# A nanobody against stage V sporulation protein S

The site on bacterial stage V sporulation protein S poses a mixed chemical problem. A helical face rich in alanine, glycine and valine lies beside an exposed strand, a serine-rich loop and scattered charges, so a binder must cover nonpolar surface without stranding polar groups.

Target sequence: MEVLRVASSSNPKSVAGAIAAVLEQDKQVELLAVGAGAVNQAVKSIAVTRGYVAPKGIELLTMIAFAKIEIDGNEKTAIKFLVEAR

Starting nanobody: QVQLQESGGGLVQAGGSLRLSCAASGSNISGYLMGWYRQAPGKQRELVAVIYKKYIFYADSVKGRFTISRDNAKNTVYLQMDSLRPEDTAVYYCNALNLYGDDDDYWGQGTQVTVSS

In silico complex, binder last:
């Protein structure tokens, strides 16, 4: 499963492009966001992705959970978004 | 820091073909999400195609007519546009995003594609 890190500076339209590209082949993608700004951009990115895939008749389901990740040797709590194409 | 330069735009008759190039400098783009977007007069910028690792996505309006590809040795991304239609007329922008960094995405200045009837 492909995992995309989303940052608070990320452009939702560009991240949505990555999501759409992964879903075209794998039907699932995971986003990880640390902090409120990154979470906001992840949510916006998923919303934009719906627009990219809607003409193809694809629906998105998203499950949200906490995740622990390691960044530069430090443990961080992230929000995980498991996005699935149906 | 990545700098992107598009080329290959121009005037072409409907049914014709063009190949756009996006040459990158400043960093190796092999791990980047690379994409083409376009903006017609009076419309919002829209996704055309993206390539990331083995993953490729095309907007429904261009699927089957456009092909995105990457040459990592030349640090360049291409958009082959076949069976062009007047509605493909737009400024085409190259985009690069490093999903492992905290950088904003990078945009080229754009190249004009004009498809006459």
């Amino acid at each position: 499963m492909e995992v995309l890190r989303v940052a608070s500076s990320s452009n939702p339209k560009s991240v949505a492009g990555a999501i759409a590209a992964v879903l075209e082949q794998d039907k699932q993608v995971e986003l990880l966001a640390v902090g409120a700004g990154a979470v906001n951009q992840a949510v916006k990115s998923i919303a934009v992705t719906r627009g990219y895939v809607a003409p193809k008749g694809i629906e998105l389901l998203t499950m949200i959970a906490f995740a622990k990740i390691e960044i530069d040797g430090n443990e961080k709590t992230a929000i995980k978004f498991l996005v699935e194409a149906r | 820091q990545v700098q992107l330069q598009e080329s290959g735009g121009g005037l072409v008759q409907a049914g014709g073909s063009l190949r756009l190039s996006c040459a990158a400098s400043g960093s190796n783009i092999s791990g980047y999400l690379m994409g083409w977007y376009r903006q017609a007069p009076g419309k919002q910028r829209e996704l055309v195609a993206v390539i990331y690792k083995k993953y490729i996505f095309y907007a429904d309006s261009v699927k089957g007519r456009f092909t995105i590809s990457r040459d990592n040795a030349k640090n360049t991304v291409y958009l082959q546009m076949d069976s062009l239609r007047p509605e493909d007329t737009a400024v085409y922008y190259c985009n690069a995003l490093n999903l492992y960094g905290d950088d904003d995405d990078y945009w080229g200045q754009g190249t004009q594609v004009t498809v006459s009837s």

All structures and binding changes here are computed predictions, not observations. Numbering is sequential along each chain, not by an antibody scheme. Mutations are always in the binder, and each step starts from the running best.

## The CDR3 loop

Step 1 makes Tyr100Gln and Asp103Gly, at residues that only graze target Glu2 and Ser9, respectively. The pair is predicted to shift binding favorably and becomes the running best. Gln100 has no steady contact, but the Gly103 backbone hydrogen-bonds to target Ser10, and binder Asp104 to target Ser9. Glycine's flexibility may let the loop settle, though neither mutation is isolated.

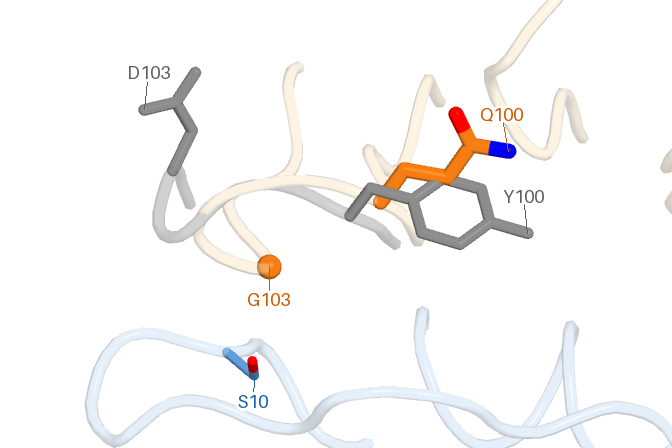
Asp103Gly and Tyr100Gln near target Ser10, with the old binder laid onto the new pose, old side chains gray, new ones orange and target residues blue. Throughout, dashed lines are the polar contacts of just the one model drawn; the text follows the consensus of the predictions, so the two can differ.

Step 2 combines Leu97Pro and Asp105Thr. Leu97 rests on target Ser14 and Val15, while Asp105 hydrogen-bonds to target Asn11 and Ser14. This binder is predicted to engage far less tightly and is dropped. Pro97 loses steady contact, and Thr105 bonds to target Ser9 instead. Proline may distort the loop, and both positions let go of the start of the helix.

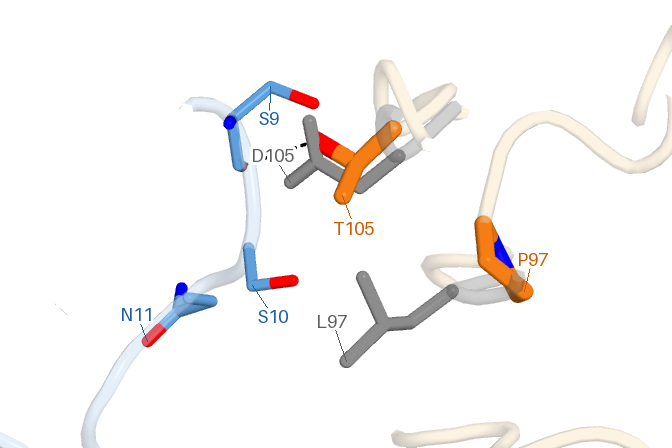
Asp105Thr and Leu97Pro near target Ser9, Ser10 and Asn11, with the old binder overlaid.

Step 3 tries Lys54Asn and Leu99Val. Lys54 lies against target Gln25, and Leu99 against target Leu4 and Ala18. Predicted binding holds about steady, so neither is kept. The Asn54 backbone bonds to Gln25, while Val99 retains Leu4 and pairs its backbone with target Arg5. Lost hydrogen bonds from binder Tyr58 and Asp105 may offset these gains.

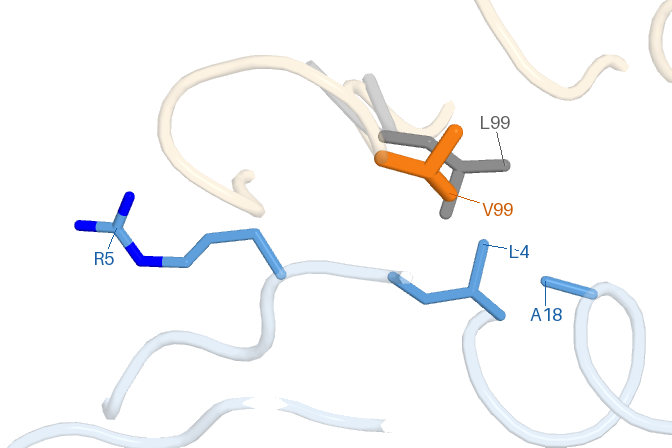
Leu99Val with target Leu4, Arg5 and Ala18.

## CDR2 and the helical face

Step 4 introduces Tyr55His and Tyr58Asp. Tyr55 spreads over target Glu2, Ala21, Val22, Gln25 and Asp26, hydrogen-bonding to Asp26; the Tyr58 backbone bonds to target Lys56. The change hurts predicted binding and is discarded. His55 reaches only Ala21 and Val22, and Asp58 hardly meets Lys56. The smaller, more polar ring probably covers this patch less well.

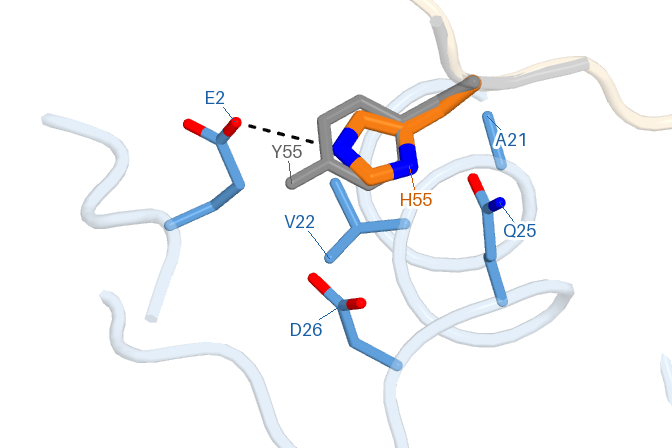
Tyr55His with target Glu2, Ala21, Val22, Gln25 and Asp26.

Step 5 pairs Phe57Asp with Asp105Thr. Phe57 sits among target Ala20, Ala21, Glu24, Tyr52, Val53 and Lys56, and Asp105 holds target Asn11 and Ser14. The pair renders the binder far less potent in the prediction and is rejected. Asp57 merely brushes target Lys13, and Thr105 target Ser9. A carboxylate is presumably a poor substitute for a ring on this largely nonpolar surface.

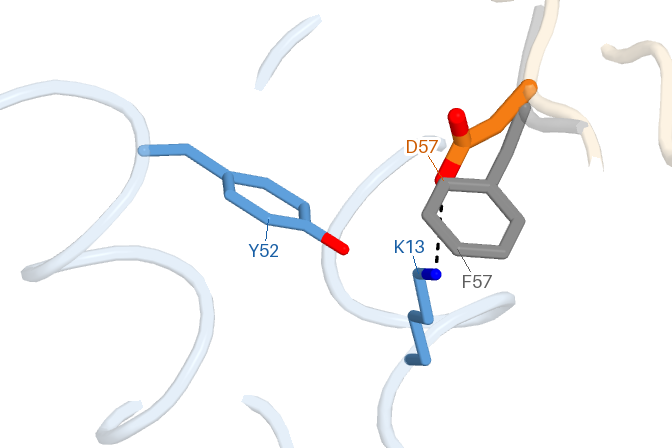
Phe57Asp with target Lys13 and Tyr52, with the old binder overlaid.

Step 6 applies Tyr55Leu and Ile56Met. Tyr55 covers its broad patch, whereas Ile56 just skims target Ala21 and Glu24. Contact with the target is expected to weaken, and the running best stands. Leu55 keeps only target Gln25, and Met56 remains peripheral. Hydrophobicity alone seems insufficient at 55, where a flat ring reaches further.

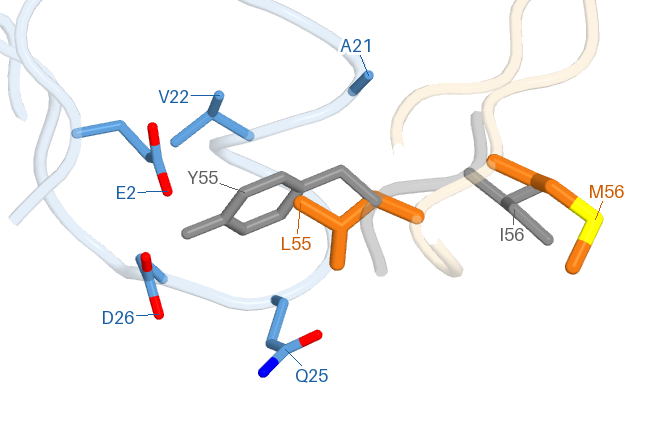
Tyr55Leu and Ile56Met with target Glu2, Ala21, Val22, Gln25 and Asp26.

Step 7 makes Phe57Gly and Leu97Val, replacing the ring between target Ala20 and Tyr52 and the leucine on target Ser14 and Val15. Predicted binding shifts sharply for the worse, so both are dropped. Gly57 scarcely touches the helix, Val97 loses Val15, and binder Asp60 leaves target Pro55. Lost nonpolar packing is the likely cost.

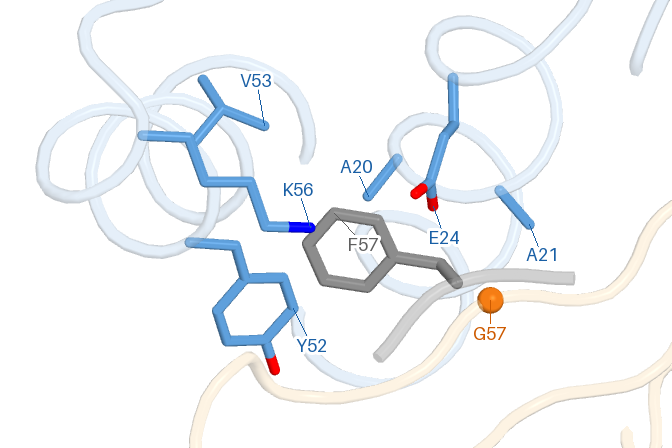
Phe57Gly with target Ala20, Ala21, Glu24, Tyr52, Val53 and Lys56.

Step 8 combines Tyr55Gln and Phe57Leu, at the rings flanking target Ala21. This binder is modelled to engage far less tightly and is set aside. Gln55 touches only target Gln25. Leu57 keeps target Ala20, Ala21 and Glu24 but misses Tyr52, Val53 and Lys56, suggesting that leucine cannot span the two helices as phenylalanine does.

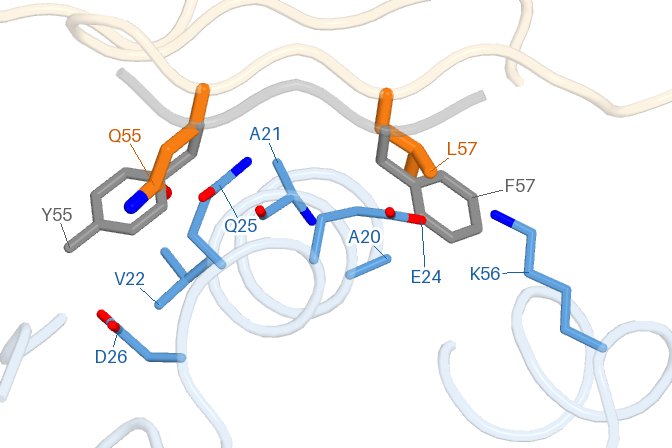
Phe57Leu and Tyr55Gln with target Ala20, Ala21, Val22, Glu24, Gln25, Asp26 and Lys56.

Step 9 tries Lys54Arg, at the contact with target Gln25, and Phe57Asn, at the ring spanning the helices. Predicted binding deteriorates greatly, and neither survives. Arg54 hydrogen-bonds to Gln25 and forms a salt bridge with target Asp26. Asn57 retains target Ala20 and Ala21 and bonds to target Lys56, whose salt bridge with binder Asp60 breaks. Added polar contacts apparently cannot repay the loss of the ring.

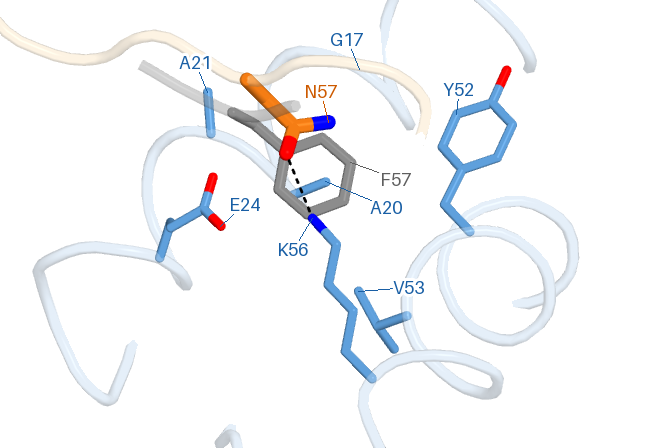
Phe57Asn with target Gly17, Ala20, Ala21, Glu24, Tyr52, Val53 and Lys56.

## The strand edge and the region around target Ser14

Step 10 introduces Leu99Tyr and Asp105Tyr. Leu99 touches target Leu4 and Ala18, and Asp105 bonds to target Asn11 and Ser14. The change badly hurts predicted binding and is rejected. Tyr99 keeps only Leu4, while Tyr105 lies on target Ser9, Ser10 and Asn11 without hydrogen-bonding. Binder Asp104 also loses its bond to Ser9, so the added bulk may disturb the loop's fit.

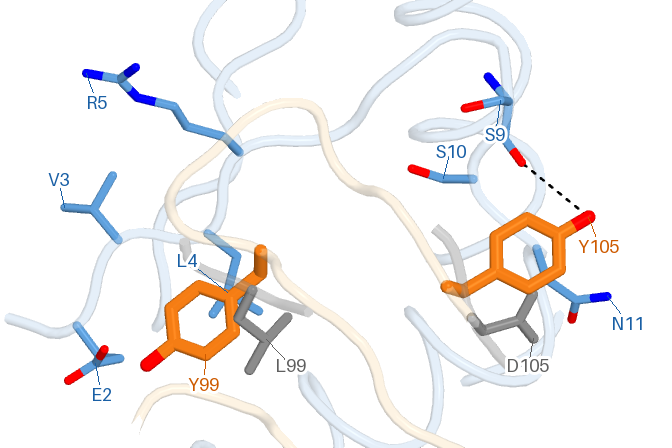
Asp105Tyr and Leu99Tyr with target Leu4, Arg5, Ser9, Ser10 and Asn11.

Step 11 changes the same residues, with the same starting contacts, through Leu99Val and Asp105Asn. These render the binder more potent in the prediction and enter the running best. The pose shifts: Val99 pairs backbones with target Arg5, Asn105 rests on target Ser9, and binder Tyr37 bonds to target Asn11 and Ser14. Since Leu99Val brought no net gain in step 3, removing the charge at 105 may matter, but no variant isolates it.

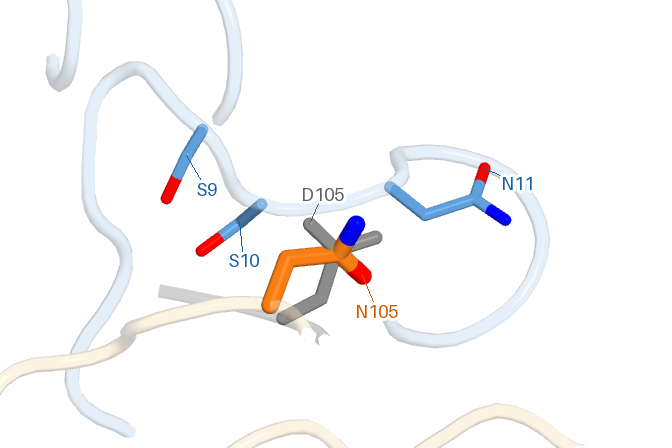
Asp105Asn with target Ser9, Ser10 and Asn11, with the old binder overlaid.

Step 12 applies Val50Ile and Val99Lys. Val50 contacts target Ser14 and Gly17, while Val99 holds target Leu4 and Arg5. Contact is expected to weaken greatly, and the pair is dropped. Ile50 keeps only Gly17 and Lys99 only Leu4, and binder Gly101 and Gly103 lose their backbone bonds. Lysine near the positive Arg5 may unsettle the loop, or isoleucine may crowd the helix.

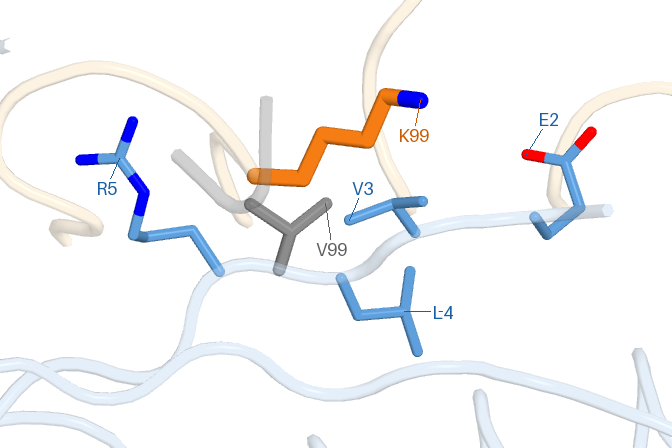
Val99Lys with target Glu2, Val3, Leu4 and Arg5.

Step 13 makes Asp102Thr and Asn105Asp. Asp102 grazes target Arg5 and Ala7, and Asn105 rests on target Ser9. The predicted shift is unfavorable, so the running best stays. Thr102 remains marginal. Asp105 recovers bonds to target Asn11 and Ser14, but binder Asn95 loses its own to Ser14. As in step 11, a neutral amide seems preferable at 105, perhaps because it sheds water more easily.

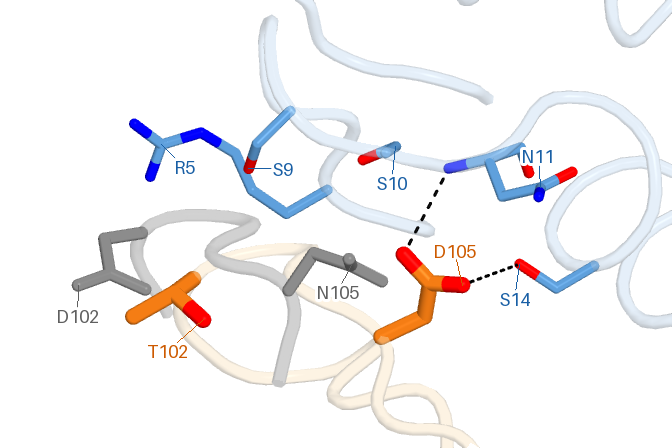
Asn105Asp and Asp102Thr with target Arg5, Ser9, Ser10, Asn11 and Ser14.

Step 14 combines Leu33Ser and Asn95Asp. Leu33 lies on target Ser14 and Ala18, and Asn95 hydrogen-bonds to Ser14. This binder is predicted to engage more tightly and becomes the running best. Ser33 nearly leaves the interface and Asp95 keeps the bond, while binder Val50 gains target Ala21 and binder Tyr52 gains target Val22. Binder Tyr37 switches back to target Lys13. The smaller residue at 33 may let the helix settle closer, though credit cannot be divided.

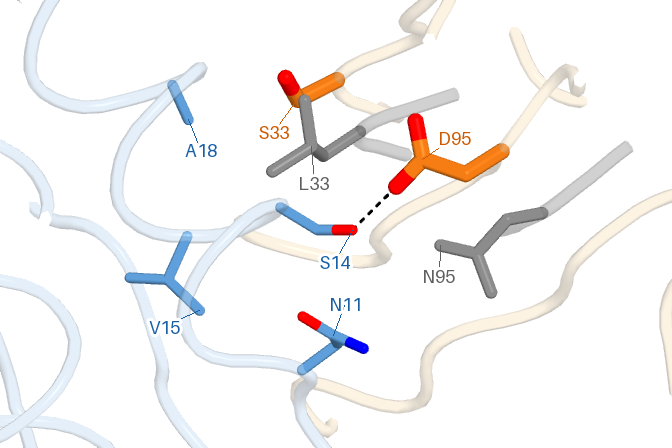
Leu33Ser and Asn95Asp with target Asn11, Ser14, Val15 and Ala18.

## Across CDR2 and CDR3

Step 15 tries Tyr52His and Gly101Tyr. Binder Tyr52 bonds to target Glu2 and touches target Leu4 and Val22; the Gly101 backbone bonds to target Arg5. Predicted binding stays about level, and neither is adopted. His52 gives up Leu4 and Val22, but both hydrogen bonds survive, which may explain the tolerance.

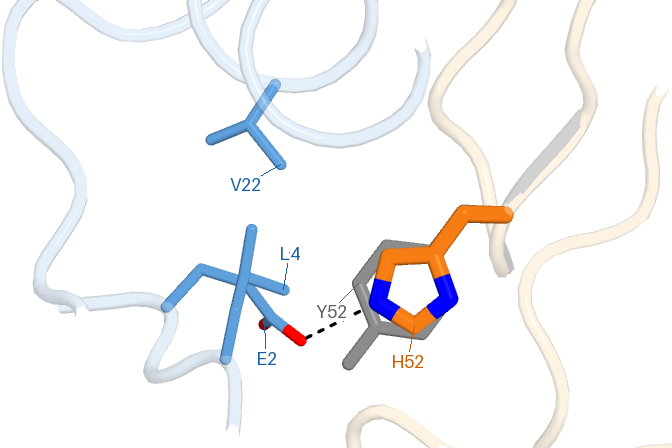
Tyr52His with target Glu2, Leu4 and Val22.

Step 16 introduces Leu97Ser and Asn105Leu. Leu97 covers target Ser14 and Val15, and Asn105 by now bonds to target Ser14 and the Asn11 backbone. The change hurts predicted binding and is discarded. Ser97 hardly reaches Ser14, Leu105 only leans on Asn11, and binder Tyr37 and Arg45 release target Lys13. The swap probably puts polar and nonpolar groups where each is less useful.

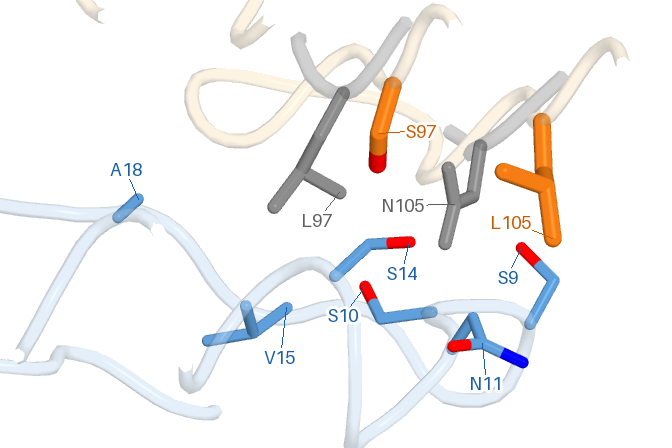
Asn105Leu and Leu97Ser with target Ser9, Ser10, Asn11, Ser14, Val15 and Ala18.

Step 17 pairs Val99Trp with Asp102Ile. Val99 holds target Leu4 and Arg5, while Asp102 skims target Arg5 and Ala7. The pair renders the binder less potent in the prediction and is dropped. Trp99 spreads over target Leu4, Arg5, Val15 and Ala18, and Ile102 meets Ala7. Binder Gly103 pairs with Arg5, but positions 99 and 101 lose their backbone bonds to it, which may outweigh the extra packing.

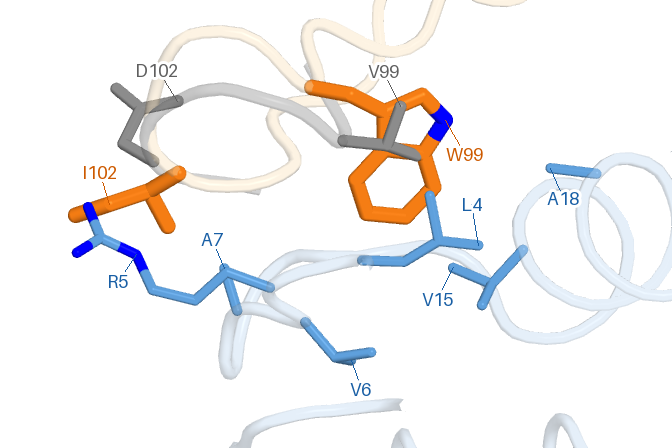
Val99Trp and Asp102Ile with target Leu4, Arg5, Val6, Ala7, Val15 and Ala18.

Step 18 applies Tyr55Phe and Asp102Ala. Tyr55 covers its patch and bonds to target Asp26, while Asp102 grazes target Arg5 and Ala7. Contact is expected to persist about unchanged, so the running best stands. Phe55 keeps all the packing without the hydrogen bond, and Ala102 stays peripheral. The ring seems to matter more than its hydroxyl.

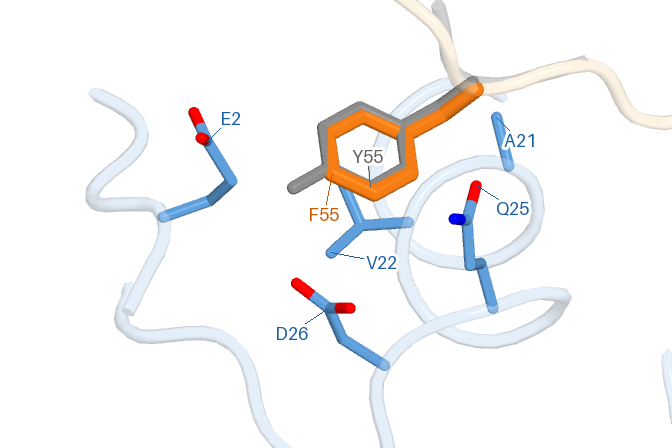
Tyr55Phe with target Glu2, Ala21, Val22, Gln25 and Asp26.

## What this target wants

The best design comes from step 14 and carries Leu33Ser, Asn95Asp, Leu99Val, Tyr100Gln, Asp103Gly and Asp105Asn. It is predicted to bind far better than the start, with a confidently modelled interface.

Final nanobody: QVQLQESGGGLVQAGGSLRLSCAASGSNISGYSMGWYRQAPGKQRELVAVIYKKYIFYADSVKGRFTISRDNAKNTVYLQMDSLRPEDTAVYYCDALNVQGDGDNYWGQGTQVTVSS

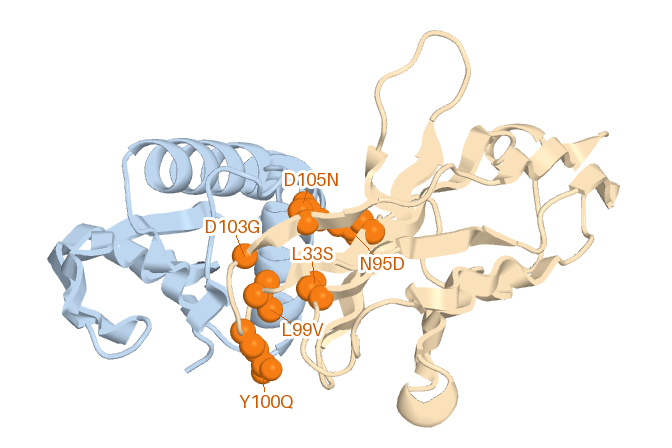
The whole final complex, with the target pale blue, the binder pale orange and side chains that differ from the start as orange spheres.

Mutations came in pairs, so preferences at single positions are inferences. On the target's helical face, the predictions favor aromatic rings: tyrosine or phenylalanine at binder position 55, phenylalanine at 57. They also favor keeping binder Leu97 on target Ser14 and Val15, and a hydrogen-bonding residue at 52 facing target Glu2.

Along the strand and loop, they favor backbone hydrogen bonds, with a compact valine at binder position 99 beside target Leu4 and Arg5, and glycine at 103 near target Ser10. Around target Ser14, they favor small polar binder residues: asparagine at 105, and serine at 33 together with aspartate at 95.

They disfavor smaller or nonaromatic replacements at binder positions 55 and 57, shortening Leu97, bulk or positive charge at 99, and large hydrophobes at 105, even where a substitution adds contacts.